# An antibody Fv against a Blastocystis ubiquitin-like domain

The target is a ubiquitin-like domain-containing protein from Blastocystis, possibly represented here by a single domain. Its site spans a face of strands, the neighbouring loops, a short helix and the lysine-rich tail.

Target: MHITAKYFDNVYEFDVEPSDWLLSLKKKISAVTHLATDEVQIMIGDKILHLEKKLSYYGIEEGTELYVFKKKTV

Starting Fv: VH: EVKLQESGPSLVKPSQTLSLTCSVTGDSGKKFEISWIRQFPGNRLEYMGFVLFDDDPDYNPSLKSRISITRDTSKNQYYLDLNSVTTEDTAVYYCANLAKSYWGQGTTVTVSS VL: DIELTQSPATLSVTPGNSVSISCRASQSSNKDNYGIVVFWYQQKSHESPRLLIKYNSILESGIPSRFSGSGSGTDFTLSINSVETEDLAVYFCQQTYDDLRTFGGGTKLEIK

The predicted pose of the binder on its target:
């Protein structure tokens, strides 16, 4: 299925499967945004996505738009 | 187009259980999330909890001891039970899908003897 | 726990003037160091809340461009340029902390 992730003014496109783990998607986003994997914050609606879940857990489907933020580190 | 409608009693006595239904109509189908939010006199909004497709519900910790959110997917209905109510539970109760910004019109519940 | 403090509680404005509404988070990140992201809602009398601004600054589809959002960290702002009489409402900010949604106390905008 085809999804998008927006980081600032950039829109990135991905082909993913519902059975994929969020960690896998997080790594793909890390590669294109140049954020460290543990800095990647992904949101759908007002919810933050956690890496130990599958994409299907959050209802990610064809055409889903995700939003990416840099996670604050201490 | 998806529509949400709350229904249930407008008056509940203290110590009883408040039971509300959220009916979802339209093409909502699959992994539709329902949250319950209430609005007290004076406008303050309080998130009560949510339920998503095959998952256990998630509750506001302040209500966890007396709240239950359930669903019947065959009827496309979602239920709120709030036990042991007091006058402080008087509010307008909304069901909503916050991810897609769908809100019901709200139902006013007064808790009074 | 993240509390959202809105100010002011009430605004009174003449149509055509501009206003700003402040939302302050009690801390800059949730327990997993995720940054605070704010959504803004409008609620007119006898209506349910309506989403105006998502993800701090993104205008929801169908919302007039006189509405805008800004901010990051702990300080977030909803701005209304050239207020119109139809903007009479209560405005709320909202964020999510570890799946717990919290709302600001609301700001009532009155039109003179």
């Amino acid at each position: 299925m085809h999804i998008t992730a927006k980081y600032f003014d950039n829109v990135y496109e991905f082909d993913v499967e519902p059975s994929d783990w969020l960690l896998s998607l997080k790594k793909k986003i890390s590669a294109v945004t140049h954020l460290a994997t543990d800095e990647v914050q992904i949101m759908i609606g007002d919810k933050i996505l956690h890496l130990e879940k599958k994409l299907s857990y959050y209802g990610i489907e064809e055409g889903t738009e995700l939003y990416v933020f840099k996670k604050k580190t201490v | 187009e998806v529509k949400l409608q709350e229904s249930g009693p407008s008056l509940v006595k203290p110590s009883q259980t408040l039971s509300l239904t959220c009916s979802v109509t339209g093409d909502s189908g699959k992994k539709f999330e329902i949250s319950w939010i209430r609005q007290f006199p004076g406008n303050r909004l309080e998130y009560m909890g949510f339920v998503l497709f095959d998952d256990d519900p998630d509750y506001n910790p302040s209500l966890k001891s007396r709240i239950s959110i359930t669903r019947d997917t065959s009827k496309n209905q979602y239920y709120l039970d709030l036990n042991s109510v007091t006058t402080e539970d008087t509010a307008v109760y909304y069901c909503a899908n916050l991810a897609k910004s769908y809100w019901g019109q709200g139902t006013t519940v007064t808790v009074s003897s | 726990d993240i509390e959202l403090t809105q100010s002011p509680a009430t605004l009174s404005v003449t149509p055509g003037n501009s206003v700003s509404i402040s939302c302050r988070a009690s801390q800059s990140s949730n327990k997993d160091n995720y940054g605070i992201v704010v959504f803004w809602y409008q609620q007119k009398s006898h209506e349910s809340p309506r989403l105006l601004i998502k993800y701090n600054s993104i205008l929801e589809s169908g919302i007039p461009s006189r509405f805008s959002g800004s901010g990051s960290g702990t300080d977030f702002t909803l701005s209304i340029n050239s207020v119109e009489t139809e903007d009479l409402a209560v405005y709320f900010c909202q964020q999510t902390y570890d799946d717990l949604r919290t709302f600001g106390g609301g700001t009532k905008l009155e039109i003179k």

All structures and effects on binding are computational predictions, not measurements. Numbering is sequential along each chain. Binder residues are marked heavy or light, and unmarked residues are the target's. Each round modifies the template, the best design so far.

## The strand face and its borders

With heavy Glu33→Asp/Ala99→Leu and light Asn33→His/Tyr55→Leu, the binder is predicted to hold the target far less firmly. In the template, light Tyr55 of CDR-L2 lies across Met43, Gly45, Tyr67 and Phe69 and hydrogen-bonds to the Gly45 backbone. Heavy Glu33 forms a salt bridge with Lys47, light Asn33 pairs backbones with Lys72, and heavy Ala99 grazes Gly45. The variant has no reliable pose, so the cause is unresolved.

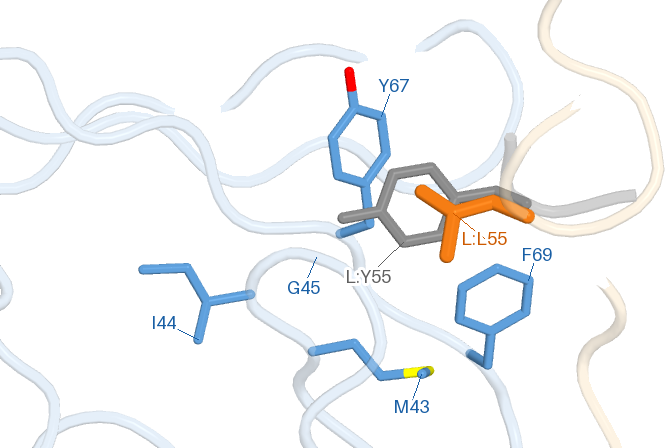
Light Tyr55→Leu near Met43, Gly45, Tyr67 and Phe69, with the old side chain gray, the new orange and target residues blue. The close-ups each come from a single predicted structure, whose polar contacts are dashed; the discussion ignores those that don't recur across predictions.

Heavy Leu52→Phe with light Tyr34→Arg plausibly weakens binding in the model. The CDR-H2 phenylalanine makes fuller contact with Tyr57, but the CDR-L1 arginine only skims Lys70 and Lys71, where tyrosine rested against Gln41, Ile48 and Lys71. A positive charge may be unwelcome among these lysines.

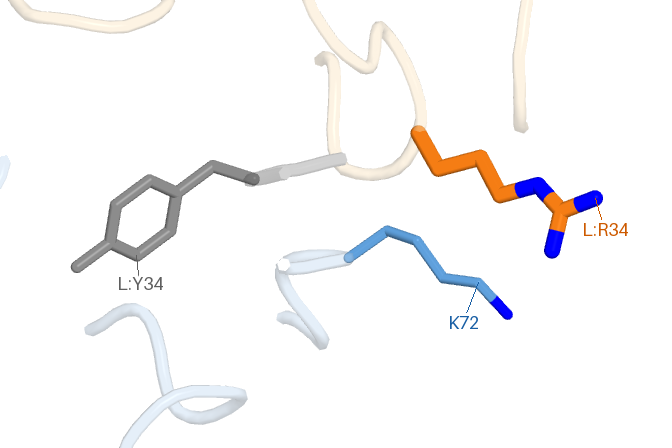
Light Tyr34→Arg near Lys72, with the old binder laid onto the new pose.

The variant with heavy Leu52→Ile and light Tyr34→Lys/Tyr55→Thr/Arg101→Leu shows much poorer predicted binding. No dependable pose emerges. The swaps remove both tyrosine rings and the charge through which light Arg101 pairs with Asp46, and any of these losses could matter.

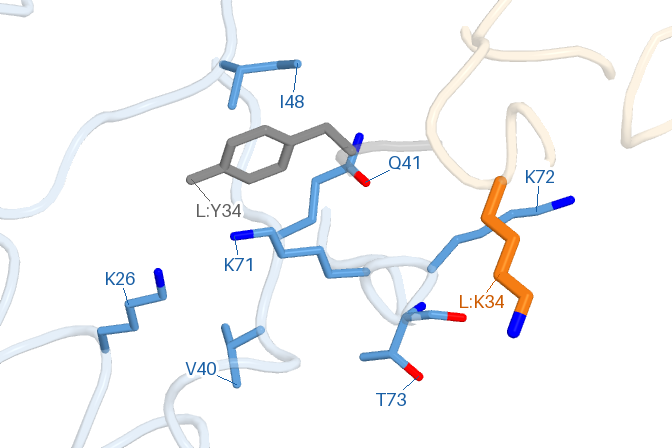
Light Tyr34→Lys near Gln41, Ile48 and Lys71, with the variant laid onto the earlier pose.

## The helix and the Asp46 loop

With heavy Lys31→Ser, the modelled hold is about as firm, and the template stands. Either residue at this CDR-H1 position touches Gly59, suggesting that lysine's length and charge add little.

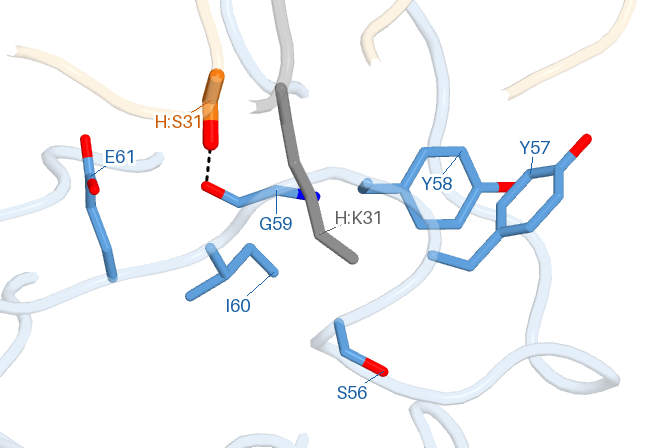
Heavy Lys31→Ser beside Tyr57, Tyr58 and Gly59.

Heavy Leu52→Phe with light Val37→Phe/Ile58→Asp/Gln94→Asn is expected to bind less well. Heavy Phe52 reaches Tyr58 and Gly59, while light Phe37 meets Met43 and Phe69 as valine did. However, light Asp58 largely gives up isoleucine's contact with Tyr67, and the shorter light Asn94 loses the hydrogen bond to Asp46.

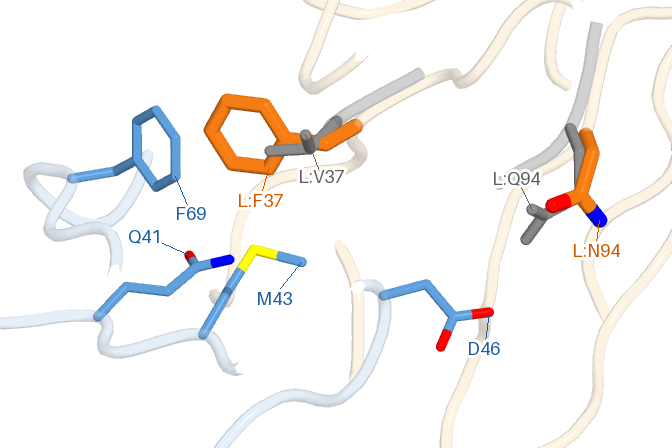
Light Val37→Phe/Gln94→Asn beside Met43, Asp46 and Phe69.

The light Tyr55→Phe/Gln94→Val variant shows far weaker computed binding. Its pose is uncertain. Phenylalanine keeps the ring but lacks the hydroxyl for the Gly45 backbone, and valine cannot hydrogen-bond to Asp46. These polar contacts may therefore matter, singly or together.

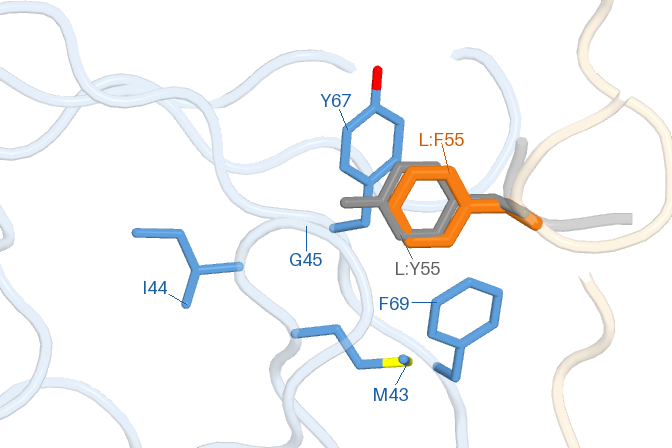
Light Tyr55→Phe among Met43, Gly45, Tyr67 and Phe69.

## The lysine-rich tail and the central loop

With heavy Leu52→Asn and light Tyr34→Asp/Thr96→Ser/Asp98→Tyr, the predicted hold is much firmer, and this becomes the template. Light Asp34 stays against Gln41 and Ile48 and adds a salt bridge to Lys71. In CDR-L3, light Tyr98 settles against His50, which aspartate hardly reached, and light Ser96 trades threonine's bonds to Asp46 for contact with Met43 and Ile48. Heavy Asn52 only brushes Tyr57, but heavy Phe53 now meets Tyr58 and Gly59. Charge pairing is an attractive explanation, although this round isolates no swap.

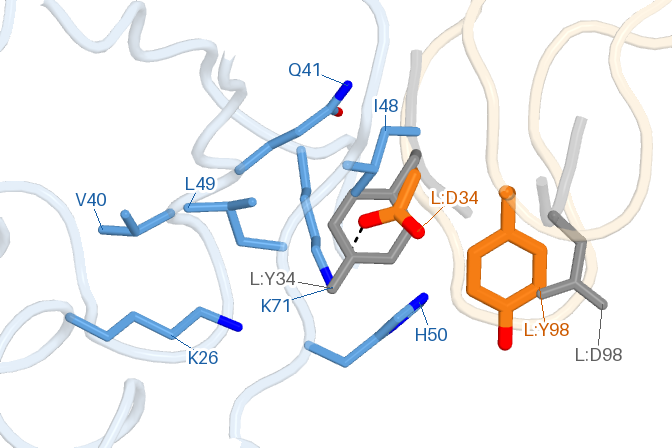
Light Tyr34→Asp/Asp98→Tyr beside Gln41, Ile48, His50 and Lys71.

Light Phe39→Tyr/Tyr97→Lys is predicted to impair binding severely, leaving no trustworthy pose. In the template, light Phe39 abuts Met43 and Asp46, while light Tyr97 lies along Asp46 and Lys47 and makes backbone bonds to that loop. The added hydroxyl may crowd the interface, or the new lysine may repel Lys47.

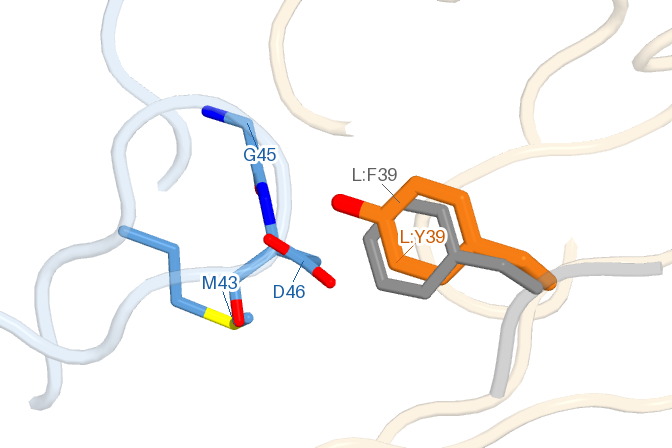
Light Phe39→Tyr beside Met43, Gly45 and Asp46.

The light Gly35→Val variant shows better predicted binding and is carried forward. Valine preserves the backbone hydrogen bond to Gln41 and adds contact with Phe69 and Lys71, probably filling space that glycine left empty. Light Asn33 regains its backbone pairing with Lys72, and light Ser96 replaces light Tyr97 in bonding to the Asp46 backbone.

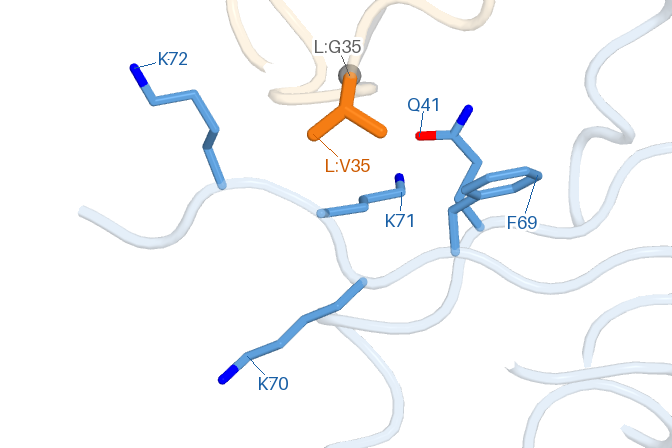
Light Gly35→Val among Gln41, Phe69 and Lys71.

With heavy Phe50→Tyr, the computed hold is essentially unchanged, and the swap is not kept. Both rings lie against Lys47, and tyrosine adds a hydrogen bond to it. That bond may merely replace one with water.

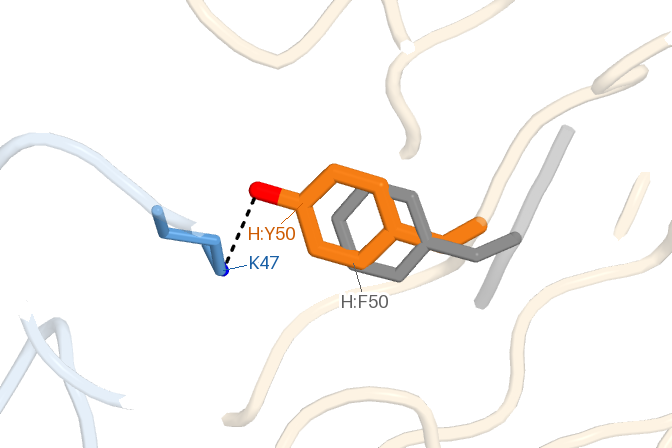
Heavy Phe50→Tyr beside Lys47.

Light Asp34→Gly plausibly lowers the modelled affinity. The Lys71 salt bridge and the Ile48 contact disappear, and Gln41 is scarcely touched. A new salt bridge between heavy Lys100 and Glu61 does not compensate. This lone swap supports a role for the aspartate, though glycine may also loosen the loop.

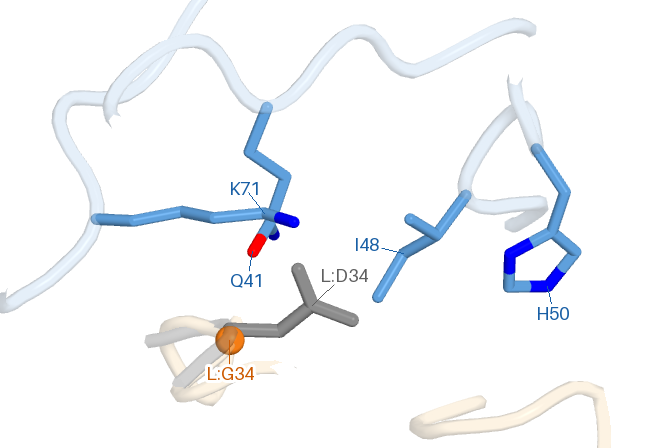
Light Asp34→Gly near Gln41, Ile48, His50 and Lys71.

The light Asp34→Lys/Phe39→Val/Tyr55→Gly/Tyr98→Asp variant shows far poorer predicted binding. Light Lys34 retains contact with Ile48 but cannot pair with Lys71, and light Val39 still meets Asp46. Light Gly55 leaves the strand face mostly uncovered, and light Asp98 lets go of His50. These losses may compound one another.

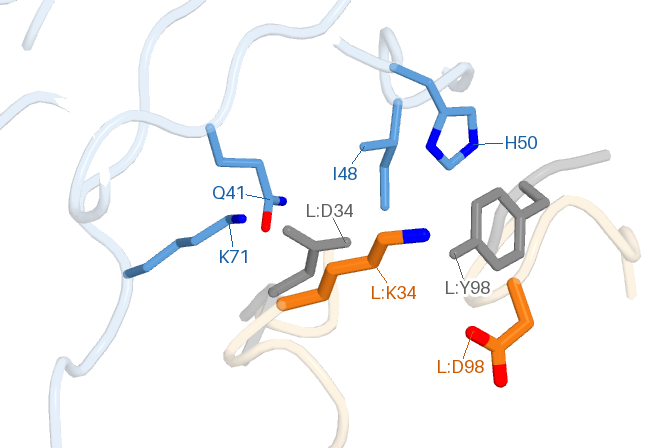
Light Asp34→Lys/Tyr98→Asp near Ile48, His50 and Lys71.

## The heavy-chain flank and the rim

With heavy Asp58→Ala/Ala99→Val, the binder is expected to hold more firmly, giving a new template. In CDR-H3, heavy Val99 reaches Ile44, where alanine only grazed Gly45. Heavy Asn52 gains a hydrogen bond to Tyr57, and light Asp34 one to His50. The added nonpolar contact is a plausible cause, but heavy position 58 could act indirectly, despite making no lasting contact in either form.

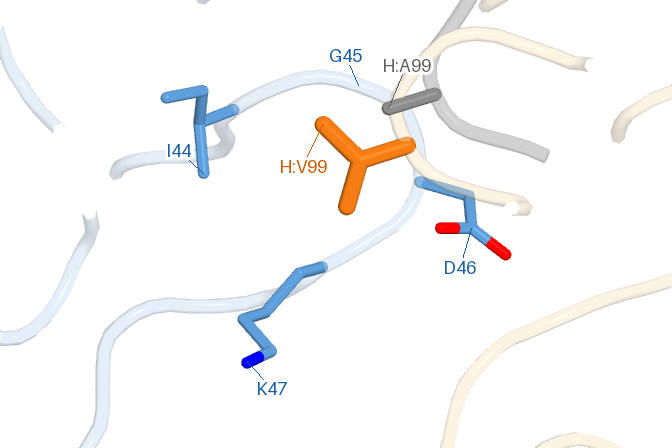
Heavy Ala99→Val beside Ile44 and Gly45.

Heavy Asn52→His with light Ser28→Gly/Phe39→Lys/Tyr98→Phe is computed to bind worse. Light Lys39 gains a salt bridge to Asp46 but abandons Met43 and Gly45, and light Gly28 loses serine's hydrogen bond to Lys72. Heavy His52 bonds to the Tyr57 backbone and light Phe98 meets His50, while heavy Phe53 leaves Tyr58 and Gly59. The lost contacts apparently outweigh the new ones.

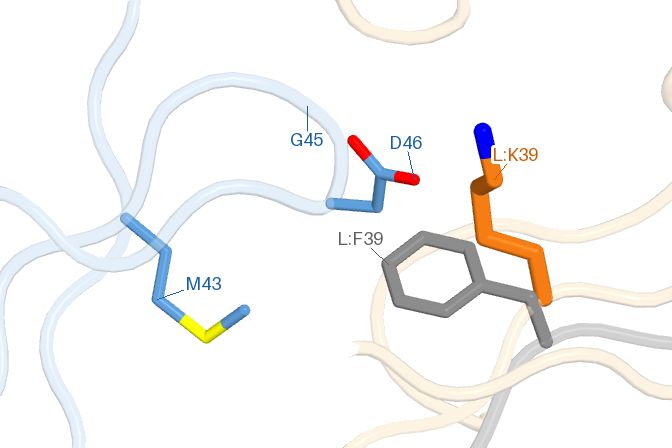
Light Phe39→Lys beside Met43, Gly45 and Asp46.

The light Ser28→Glu variant shows much the same predicted binding and is not adopted. A salt bridge replaces the hydrogen bond to Lys72, perhaps an even trade at an exposed edge.

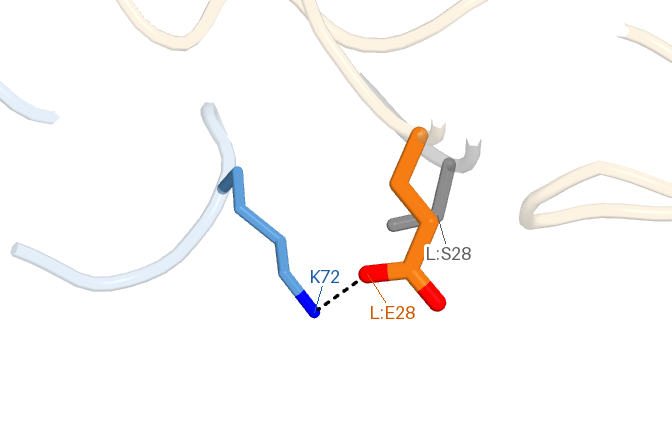
Light Ser28→Glu beside Lys72.

## The whole interface

The best design carries heavy Leu52→Asn/Asp58→Ala/Ala99→Val and light Tyr34→Asp/Gly35→Val/Thr96→Ser/Asp98→Tyr. It is predicted to bind far better than the starting Fv, with a confidently modelled interface.

Final Fv: VH: EVKLQESGPSLVKPSQTLSLTCSVTGDSGKKFEISWIRQFPGNRLEYMGFVNFDDDPAYNPSLKSRISITRDTSKNQYYLDLNSVTTEDTAVYYCANLVKSYWGQGTTVTVSS VL: DIELTQSPATLSVTPGNSVSISCRASQSSNKDNDVIVVFWYQQKSHESPRLLIKYNSILESGIPSRFSGSGSGTDFTLSINSVETEDLAVYFCQQSYYDLRTFGGGTKLEIK

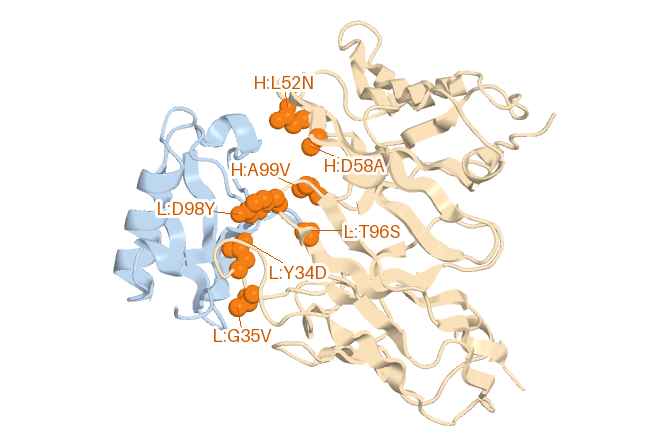
The final complex, with the target pale blue, the binder pale orange and side chains that differ from the start as orange spheres.

The predictions favor nonpolar cover over Met43, Tyr67 and Phe69, supplied by light Val35, Val37, Phe39, Tyr55 and Ile58, with heavy Val99 beside Ile44. Around this core they favor complementary polar partners: light Asp34 for Lys71, heavy Glu33 for Lys47, and light Gln94 and Arg101 for Asp46. Heavy Asn52 and Phe53 meet the helix region.

The clearest evidence, from single swaps, supports valine at light 35 and aspartate at light 34, each over glycine. A basic residue at light 34 and replacements of light Phe39, Tyr55 or Gln94 are best avoided, though each accompanied weaker predicted binding only alongside other swaps. Adding a hydrogen bond at heavy 50 or a salt bridge at light 28 brings no clear computed benefit.